# Fitting a minibinder to a Streptomyces primase/polymerase protein

A tryptophan on one of the target's helices offers a binder both a broad aromatic face and a hydrogen-bond donor. It belongs to a Streptomyces protein containing a bifunctional DNA primase/polymerase N-terminal domain. All structures here are computational predictions, and outcomes come from evaluating their interfaces, not from measurement.

Target sequence: MTDMNEPWTAPPGDGTAVVPIGDVWDVVEAPAETAAWVRQLRRVEAPAIVDPRQGRAWWLIPRGSANPTAWLWHQLQPTVVVRTSGSLIVPHAARSDGLRWVKPHPWGGTYLAQPERLAAVLTLLRSATAARRASVSPFYARGDTDAGPG

Starting binder, 67 residues: NDDDDDDDDFDFDDDQAFAILAKLLPIVMDENSKLLRRKSKNASPAERRKLMRNFMEDMRHLKELLQ

Here is the predicted structure of the unmutated complex.
């Protein structure tokens, strides 16, 4: 008896693999700082892949599940990008340095994020970031000089 | 302090995470309600129904973050 619906999991070990996007899952890409906040808010049950050297992060979502007509996904661009093709460098499950999985606490072992819940958290974070950057230029993020003289 | 203090700077507990979400949720819902009104103003009746359905579904997902 074979269960063909087994959930995707990262391979064991401490290496990496190049895996096609769009076969099993699509990818939500955001800044690494955003992923740190997503973890802190404790509402997304899946880990993010984080590359501290690039300053970027990725969540896996079920293939085709980031509907571009959905109210929230459209508004997250361009800071949060859904990728449905290409490839992603995926760390193995036990990799602990560099490119690695940053897991929620607690973590139940699920690798694919619920897309609606992820979009909701990302949307709240985008509004919070926009509010802080509204006191400085959102494009350059250098408003500290303006606040200092003031 | 010993060896087990690893949550000092950015590790929120559940209450802190809830408090942040609770502060942000009404702001985001208000922003989206205003956007819905703006998009609906010149939309056809069929488009208004679609906009409302999409809005209500996504606001439900935002509200569920507090549950």
């Amino acid at each position: 008896m074979t269960d063909m619906n087994e959930p995707w999991t990262a391979p064991p070990g401490d290496g990496t693999a190049v895996v096609p996007i769009g076969d099993v899952w699509d990818v939500v890409e955001a800044p690494a700082e955003t992923a740190a906040w997503v973890r802190q808010l404790r509402r997304v049950e899946a880990p993010a892949i984080v590359d501290p050297r690039q300053g970027r992060a990725w969540w896996l979502i079920p293939r085709g599940s980031a509907n571009p007509t959905a109210w929230l996904w459209h508004q997250l661009q361009p800071t949060v990008v859904v990728r449905t093709s290409g490839s992603l460098i995926v760390p193995h499950a036990a990799r602990s340095d560099g490119l690695r999985w940053v897991k929620p606490h607690p973590w139940g072992g699920t690798y694919l994020a619920q897309p609606e819940r992820l979009a909701a958290v990302l949307t709240l974070l985008r509004s919070a970031t926009a509010a802080r950057r509204a006191s400085v230029s959102p494009f350059y993020a250098r408003g500290d000089t303006d606040a200092g003289p003031g | 302090n010993d060896d087990d203090d690893d949550d000092d700077d950015f590790d929120f507990d559940d209450d802190q995470a809830f408090a942040i979400l609770a502060k942000l949720l009404p702001i985001v819902m208000d922003e989206n309600s205003k956007l819905l009104r703006r998009k609906s103003k010149n939309a056809s009746p069929a488009e208004r129904r679609k906009l409302m359905r999409n809005f209500m579904e996504d606001m439900r997902h935002l509200k569920e973050l507090l549950q």

The binder has an acidic opening loop and two helices. Both helices meet that tryptophan, target Trp71, and a nonpolar patch around target Leu124, while the loop runs past target Arg39, Gln40 and Arg42. Every mutation is in the binder, and each mutant is built on and compared with the best design so far.

## 1. Asp14Gln + Phe55Met

How does the binder fare with Asp14Gln + Phe55Met? Predicted binding is far weaker, and no reliable pose emerges. Gln cannot reproduce the salt bridge from binder Asp14 to target Arg42, and Met lacks the ring that Phe55 rests on target Trp71. Either loss could matter.

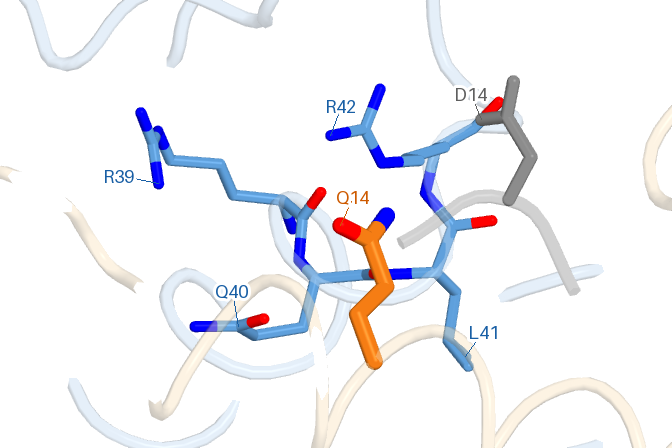
Asp14Gln near target Gln40 and Arg42, with the old side chain gray, the new one orange and target residues blue. These views use one predicted model apiece and draw its polar contacts as dashes; a bond that most other predictions lack is treated as absent in the text.

## 2. Asp11His + Leu62Lys

What follows from Asp11His + Leu62Lys? The pair is predicted to be severely damaging, leaving the binder's placement uncertain. His removes the charge that pairs with target Arg39, while Lys brings a charge to a position facing nonpolar target Ala120 and Leu124.

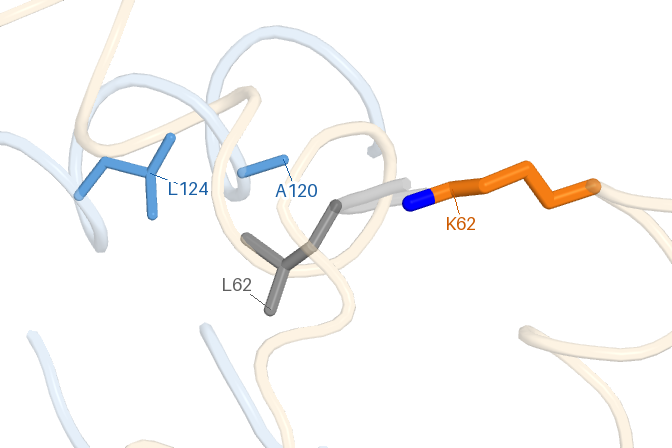
Leu62Lys beside target Ala120 and Leu124.

## 3. Phe10Asn + Ile20Trp + Leu62Ile

Where does Phe10Asn + Ile20Trp + Leu62Ile lead? We expect a much weaker binder, with no trustworthy pose. Binder Phe10 bonds to target Gln40 through its backbone, which Asn retains. Suspicion therefore leans toward bulky Trp crowding target Leu41, or Ile fitting target Ala120 and Leu124 less well.

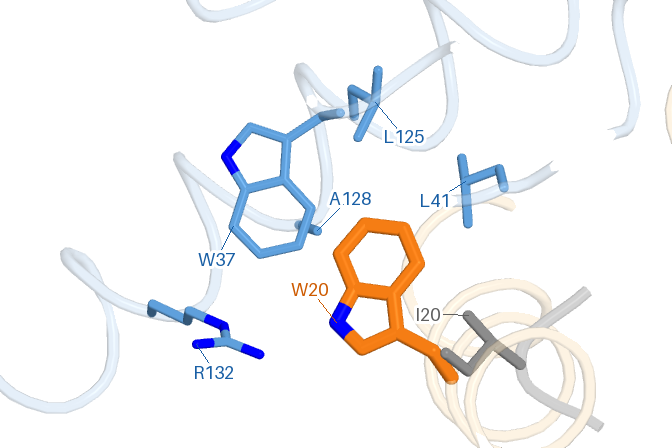
Ile20Trp with target Trp37, Leu41 and Ala128.

## 4. Asp11Gln + Leu24Tyr + Phe55Ile

What does Asp11Gln + Leu24Tyr + Phe55Ile do? It is predicted to diminish binding sharply, and the complex is poorly defined. Gln gives up the salt bridge to target Arg39, Tyr may be too large against target Leu124 and Ala128, and Ile takes a ring away from target Trp71.

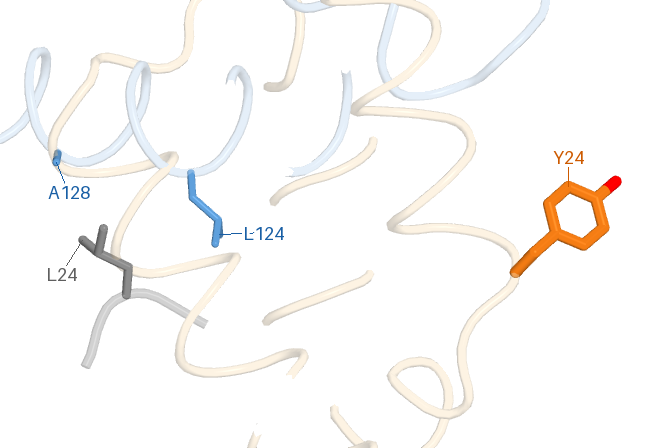
Leu24Tyr beside target Leu124 and Ala128.

## 5. Leu21Met + Leu65Tyr

How does the target receive Leu21Met + Leu65Tyr? Predicted binding falls steeply, without a dependable pose. Binder Leu65 nestles among target Arg43, Arg117, Ala120, Val121 and Leu124, where a phenol ring may not fit. Met also alters the surface facing target Leu41 and Arg43, so the cause is unsettled.

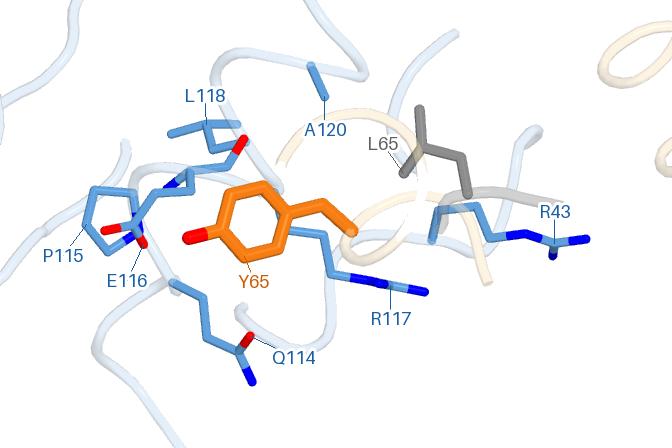
Leu65Tyr near target Arg43, Arg117 and Ala120.

## 6. Phe12Gln + Phe55Tyr

What comes of Phe12Gln + Phe55Tyr? The pair is predicted to be tolerated, with little change, and the starting design stays in place. Tyr55 still lies against target Trp71, suggesting that either ring serves. Gln12 loses Phe12's hold on target Trp37, Gln40 and Arg42, and binder Phe10 and Asp11 lose their links to target Gln40 and Arg39, respectively. These loop contacts may be dispensable.

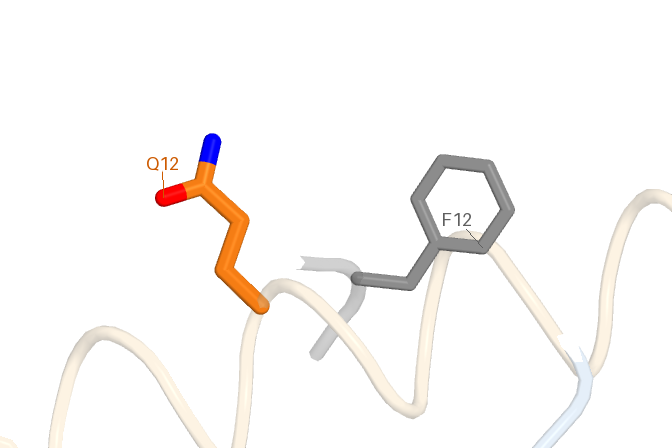
Phe12Gln, with no target residue close enough to draw.

## 7. Asp11Asn + Leu25Phe + Leu35Val

What is the effect of Asp11Asn + Leu25Phe + Leu35Val? Predicted binding is weaker. Asn11 loses the salt bridge to target Arg39 and only grazes target Gln40. Phe25, like Leu before it, merely brushes target Leu124. The shorter Val35 keeps target Trp71 but loses Gln75. Binder Asp58 also stops hydrogen bonding to the backbone of target Trp71 and Leu72, a possible contributor.

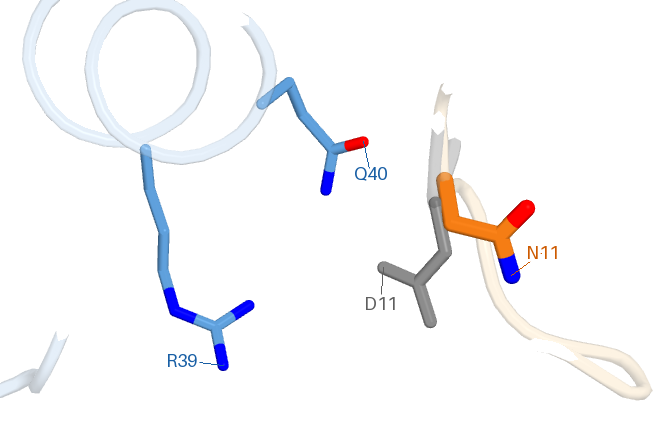
Asp11Asn beside target Arg39 and Gln40.

## 8. Asp14Ile + Leu35Gln + Leu65Phe

How does Asp14Ile + Leu35Gln + Leu65Phe perform? This mutant is expected to be a far weaker binder, and its position is unresolved. Ile cannot pair with target Arg42, Gln makes a contact with target Trp71 more polar, and Phe may overfill the space near target Val121.

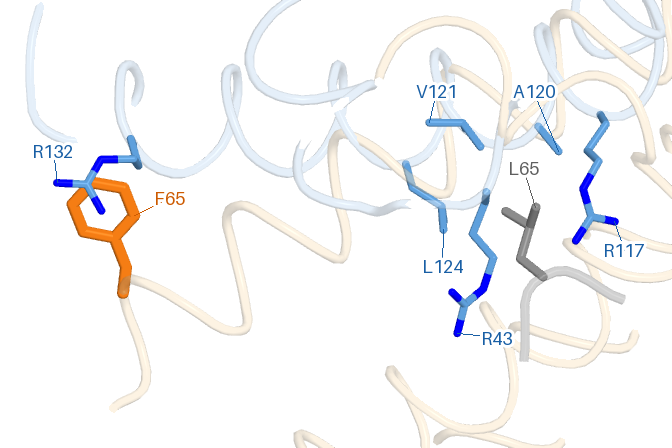
Leu65Phe among target Arg43, Ala120, Val121 and Leu124.

## 9. Asn32Phe + Leu36Thr + Leu65Glu

What happens with Asn32Phe + Leu36Thr + Leu65Glu? The combination is predicted to be very damaging, with no convincing pose. Phe cannot make binder Asn32's hydrogen bonds to target Trp71 and Gln75, and Thr offers Trp71 less nonpolar surface. Glu, despite nearby target arginines, probably suits the Ala120 and Val121 patch poorly.

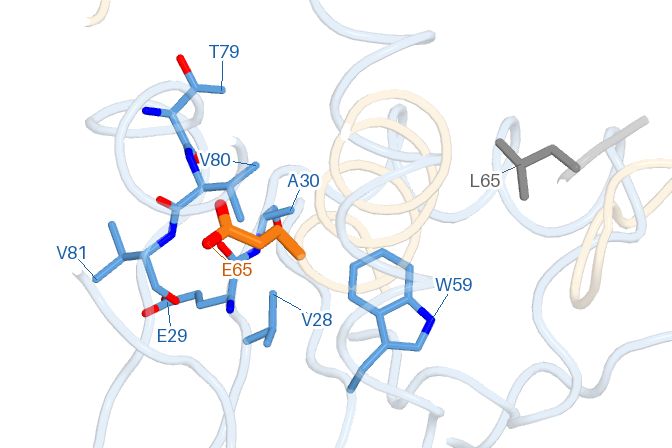
Leu65Glu shown with target Val28, Trp59 and Thr79.

## 10. Ala17Glu + Leu51Asp + Glu64Met

How does binding respond to Ala17Glu + Leu51Asp + Glu64Met? Predicted binding is much weaker, and no pose is credible. Binder Leu51 and Glu64 only skim target Trp71 and Arg117, respectively, whereas Ala17 sits against target Leu41. A charge there is a plausible problem, though Asp51 could also unsettle the second helix.

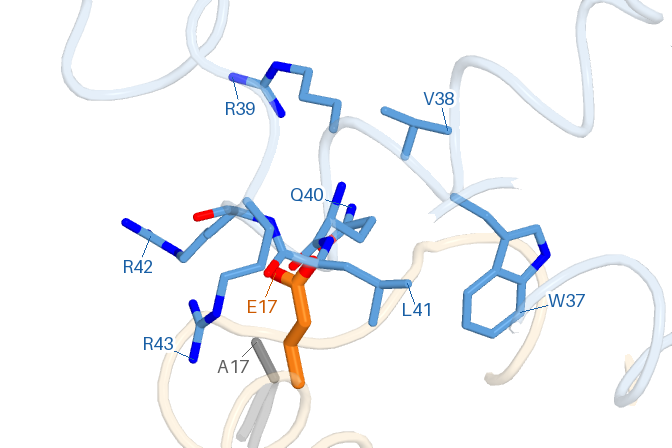
Ala17Glu near target Gln40, Leu41 and Arg42.

## 11. Asp11Glu + Asp14Glu + Leu36Ala

What about Asp11Glu + Asp14Glu + Leu36Ala? It is predicted to diminish binding greatly, leaving the arrangement in doubt. Both acids keep their charge, but extra length could misalign them with target Arg39 and Arg42. Ala removes most of the side chain that binder Leu36 lays on target Trp71.

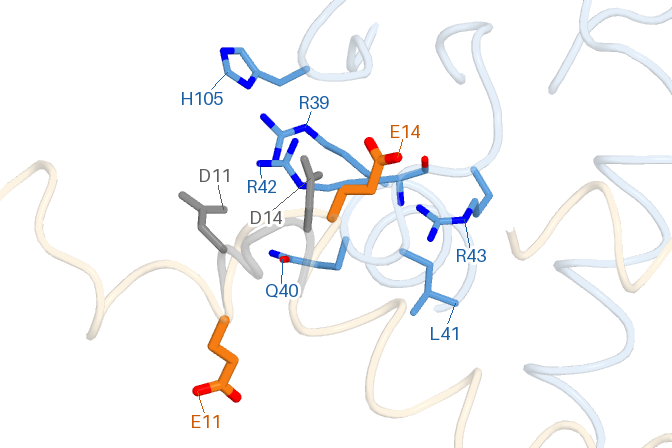
Asp11Glu and Asp14Glu near target Arg39, Gln40 and Arg42.

## 12. Val28Thr + Leu36Ala

What does Val28Thr + Leu36Ala bring? A far weaker binder is expected, again lacking a reliable pose. Thr resembles Val in shape but adds a hydroxyl near target Leu124. Leu36Ala recurs from the previous mutant, which hints that covering target Trp71 matters, without proving it.

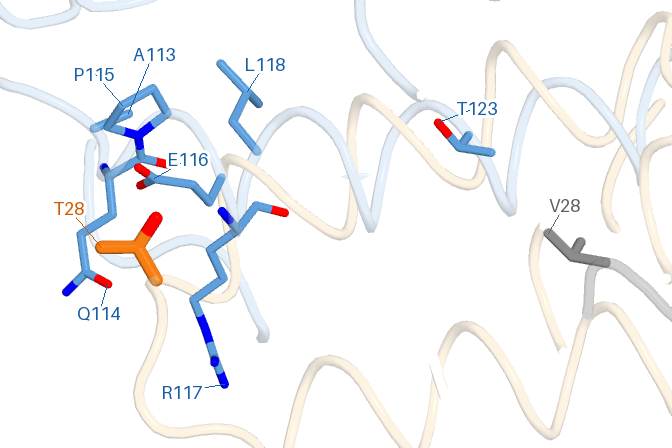
Val28Thr shown with target Glu116, Arg117 and Thr123.

## 13. Asn32Tyr + Lys39Glu

How does Asn32Tyr + Lys39Glu turn out? Predicted binding drops drastically, and the binder cannot be placed with confidence. Both positions touch target Trp71. Tyr replaces a compact hydrogen-bonding amide with a bulky ring, and Glu puts negative charge by an aromatic face, which generally prefers cations.

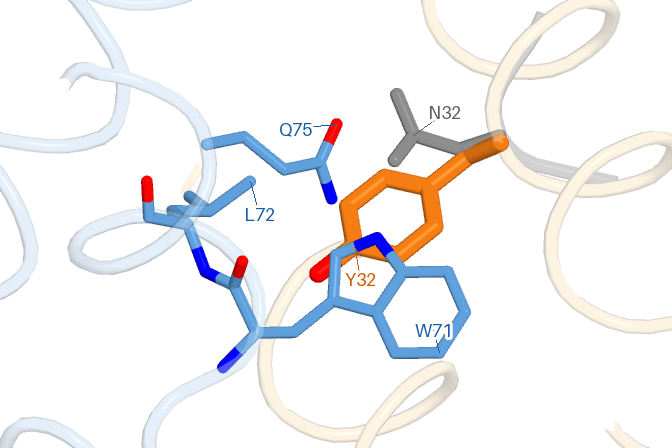
Asn32Tyr beside target Trp71, Leu72 and Gln75.

## 14. Phe12Leu + Leu21Ile + Lys34Arg

What results from Phe12Leu + Leu21Ile + Lys34Arg? The set is predicted to boost binding and becomes the best design so far. Ile21 keeps target Leu41 and Arg43 and now reaches Leu124, a plausible source of the gain. Leu12 gives up target Trp37 but retains the backbone bonds to Gln40 and Arg42, although binder Phe10 loses its bond to Gln40. Neither Lys nor Arg at binder position 34 makes a lasting contact. All three mutations carry forward, with none tested alone.

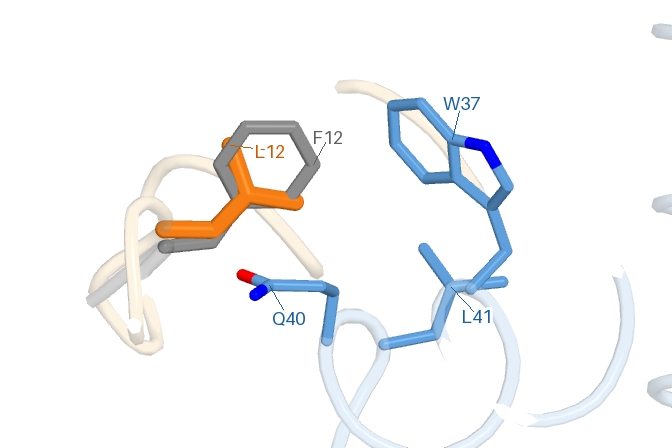
Phe12Leu with target Trp37, Gln40 and Leu41.

## 15. Ile21Leu + Leu35Val + Asp58Arg

Where does Ile21Leu + Leu35Val + Asp58Arg leave the design? It is predicted to be highly damaging, and the pose shifts. Leu21 loses target Leu124, while Val35 keeps target Trp71 and Gln75. Arg58 touches target Thr69, Trp71 and Leu72 but lacks Asp's hydrogen bonds to their backbone at the latter two. Binder Leu36 and Phe55 leave Trp71, and Asn32 loses its bond to it, suggesting that Asp58 helps hold this cluster in register.

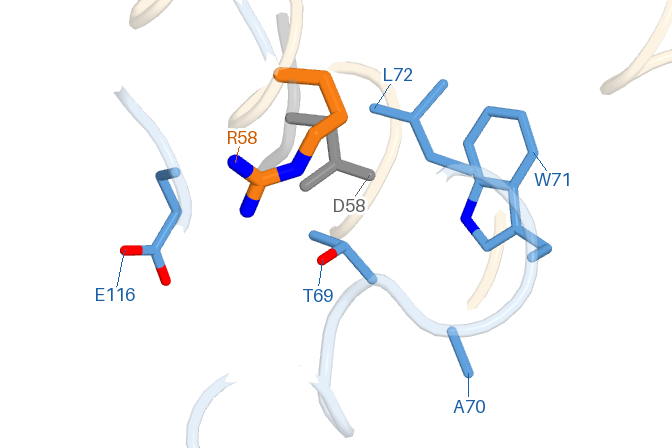
Asp58Arg with target Thr69, Trp71 and Leu72.

## 16. Asp9Pro + Val28Thr

What changes with Asp9Pro + Val28Thr? Predicted binding is stronger, and both mutations are kept. Thr28 still touches target Leu124, adds Thr123 and hydrogen bonds to Ser127. Binder Leu25 settles onto Leu124 as Leu62 and Leu65 withdraw from it. Pro9 forfeits a backbone bond to target Gln40, but may stiffen the loop. The credit cannot be divided, though mutant 12's predicted decline now looks more attributable to Leu36Ala or its different background.

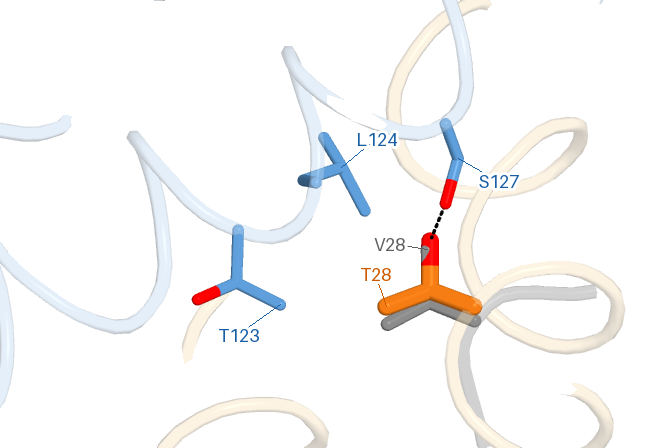
Val28Thr with target Thr123, Leu124 and Ser127.

## What this target wants

The best design overall is mutant 16, carrying Asp9Pro + Phe12Leu + Leu21Ile + Val28Thr + Lys34Arg. Its interface is confidently modelled, and it is expected to be a much stronger binder than the start.

Final sequence: NDDDDDDDPFDLDDDQAFAIIAKLLPITMDENSRLLRRKSKNASPAERRKLMRNFMEDMRHLKELLQ

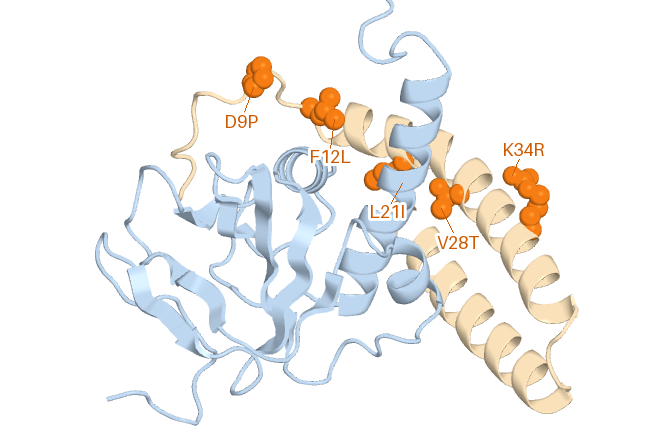
The final complex, with the target pale blue, the binder pale orange and side chains that differ from the start as orange spheres.

Around target Trp71, the predictions favor binder Leu35, Leu36 and Lys39, an aromatic ring at 55, and the short hydrogen-bonding side chains of Asn32 and Asp58.

Along target Leu41, Ala120, Val121 and Leu124, they favor aliphatic residues: binder Ala17, Ile20, Ile21, Leu24, Leu25, Leu62 and Leu65. Binder Thr28 suits the patch's edge, where its hydroxyl meets target Ser127. The loop appears more adaptable, ending with backbone bonds to target Gln40 and Arg42 and a salt bridge from binder Asp8 to target Arg39.

The predictions argue against large rings at binder positions 20, 24, 32 and 65, charges at 17, 62 and 65, shrinking Leu36, and reversing the charge of Lys39 or Asp58. Because every mutation arrived with others, these preferences remain inferences.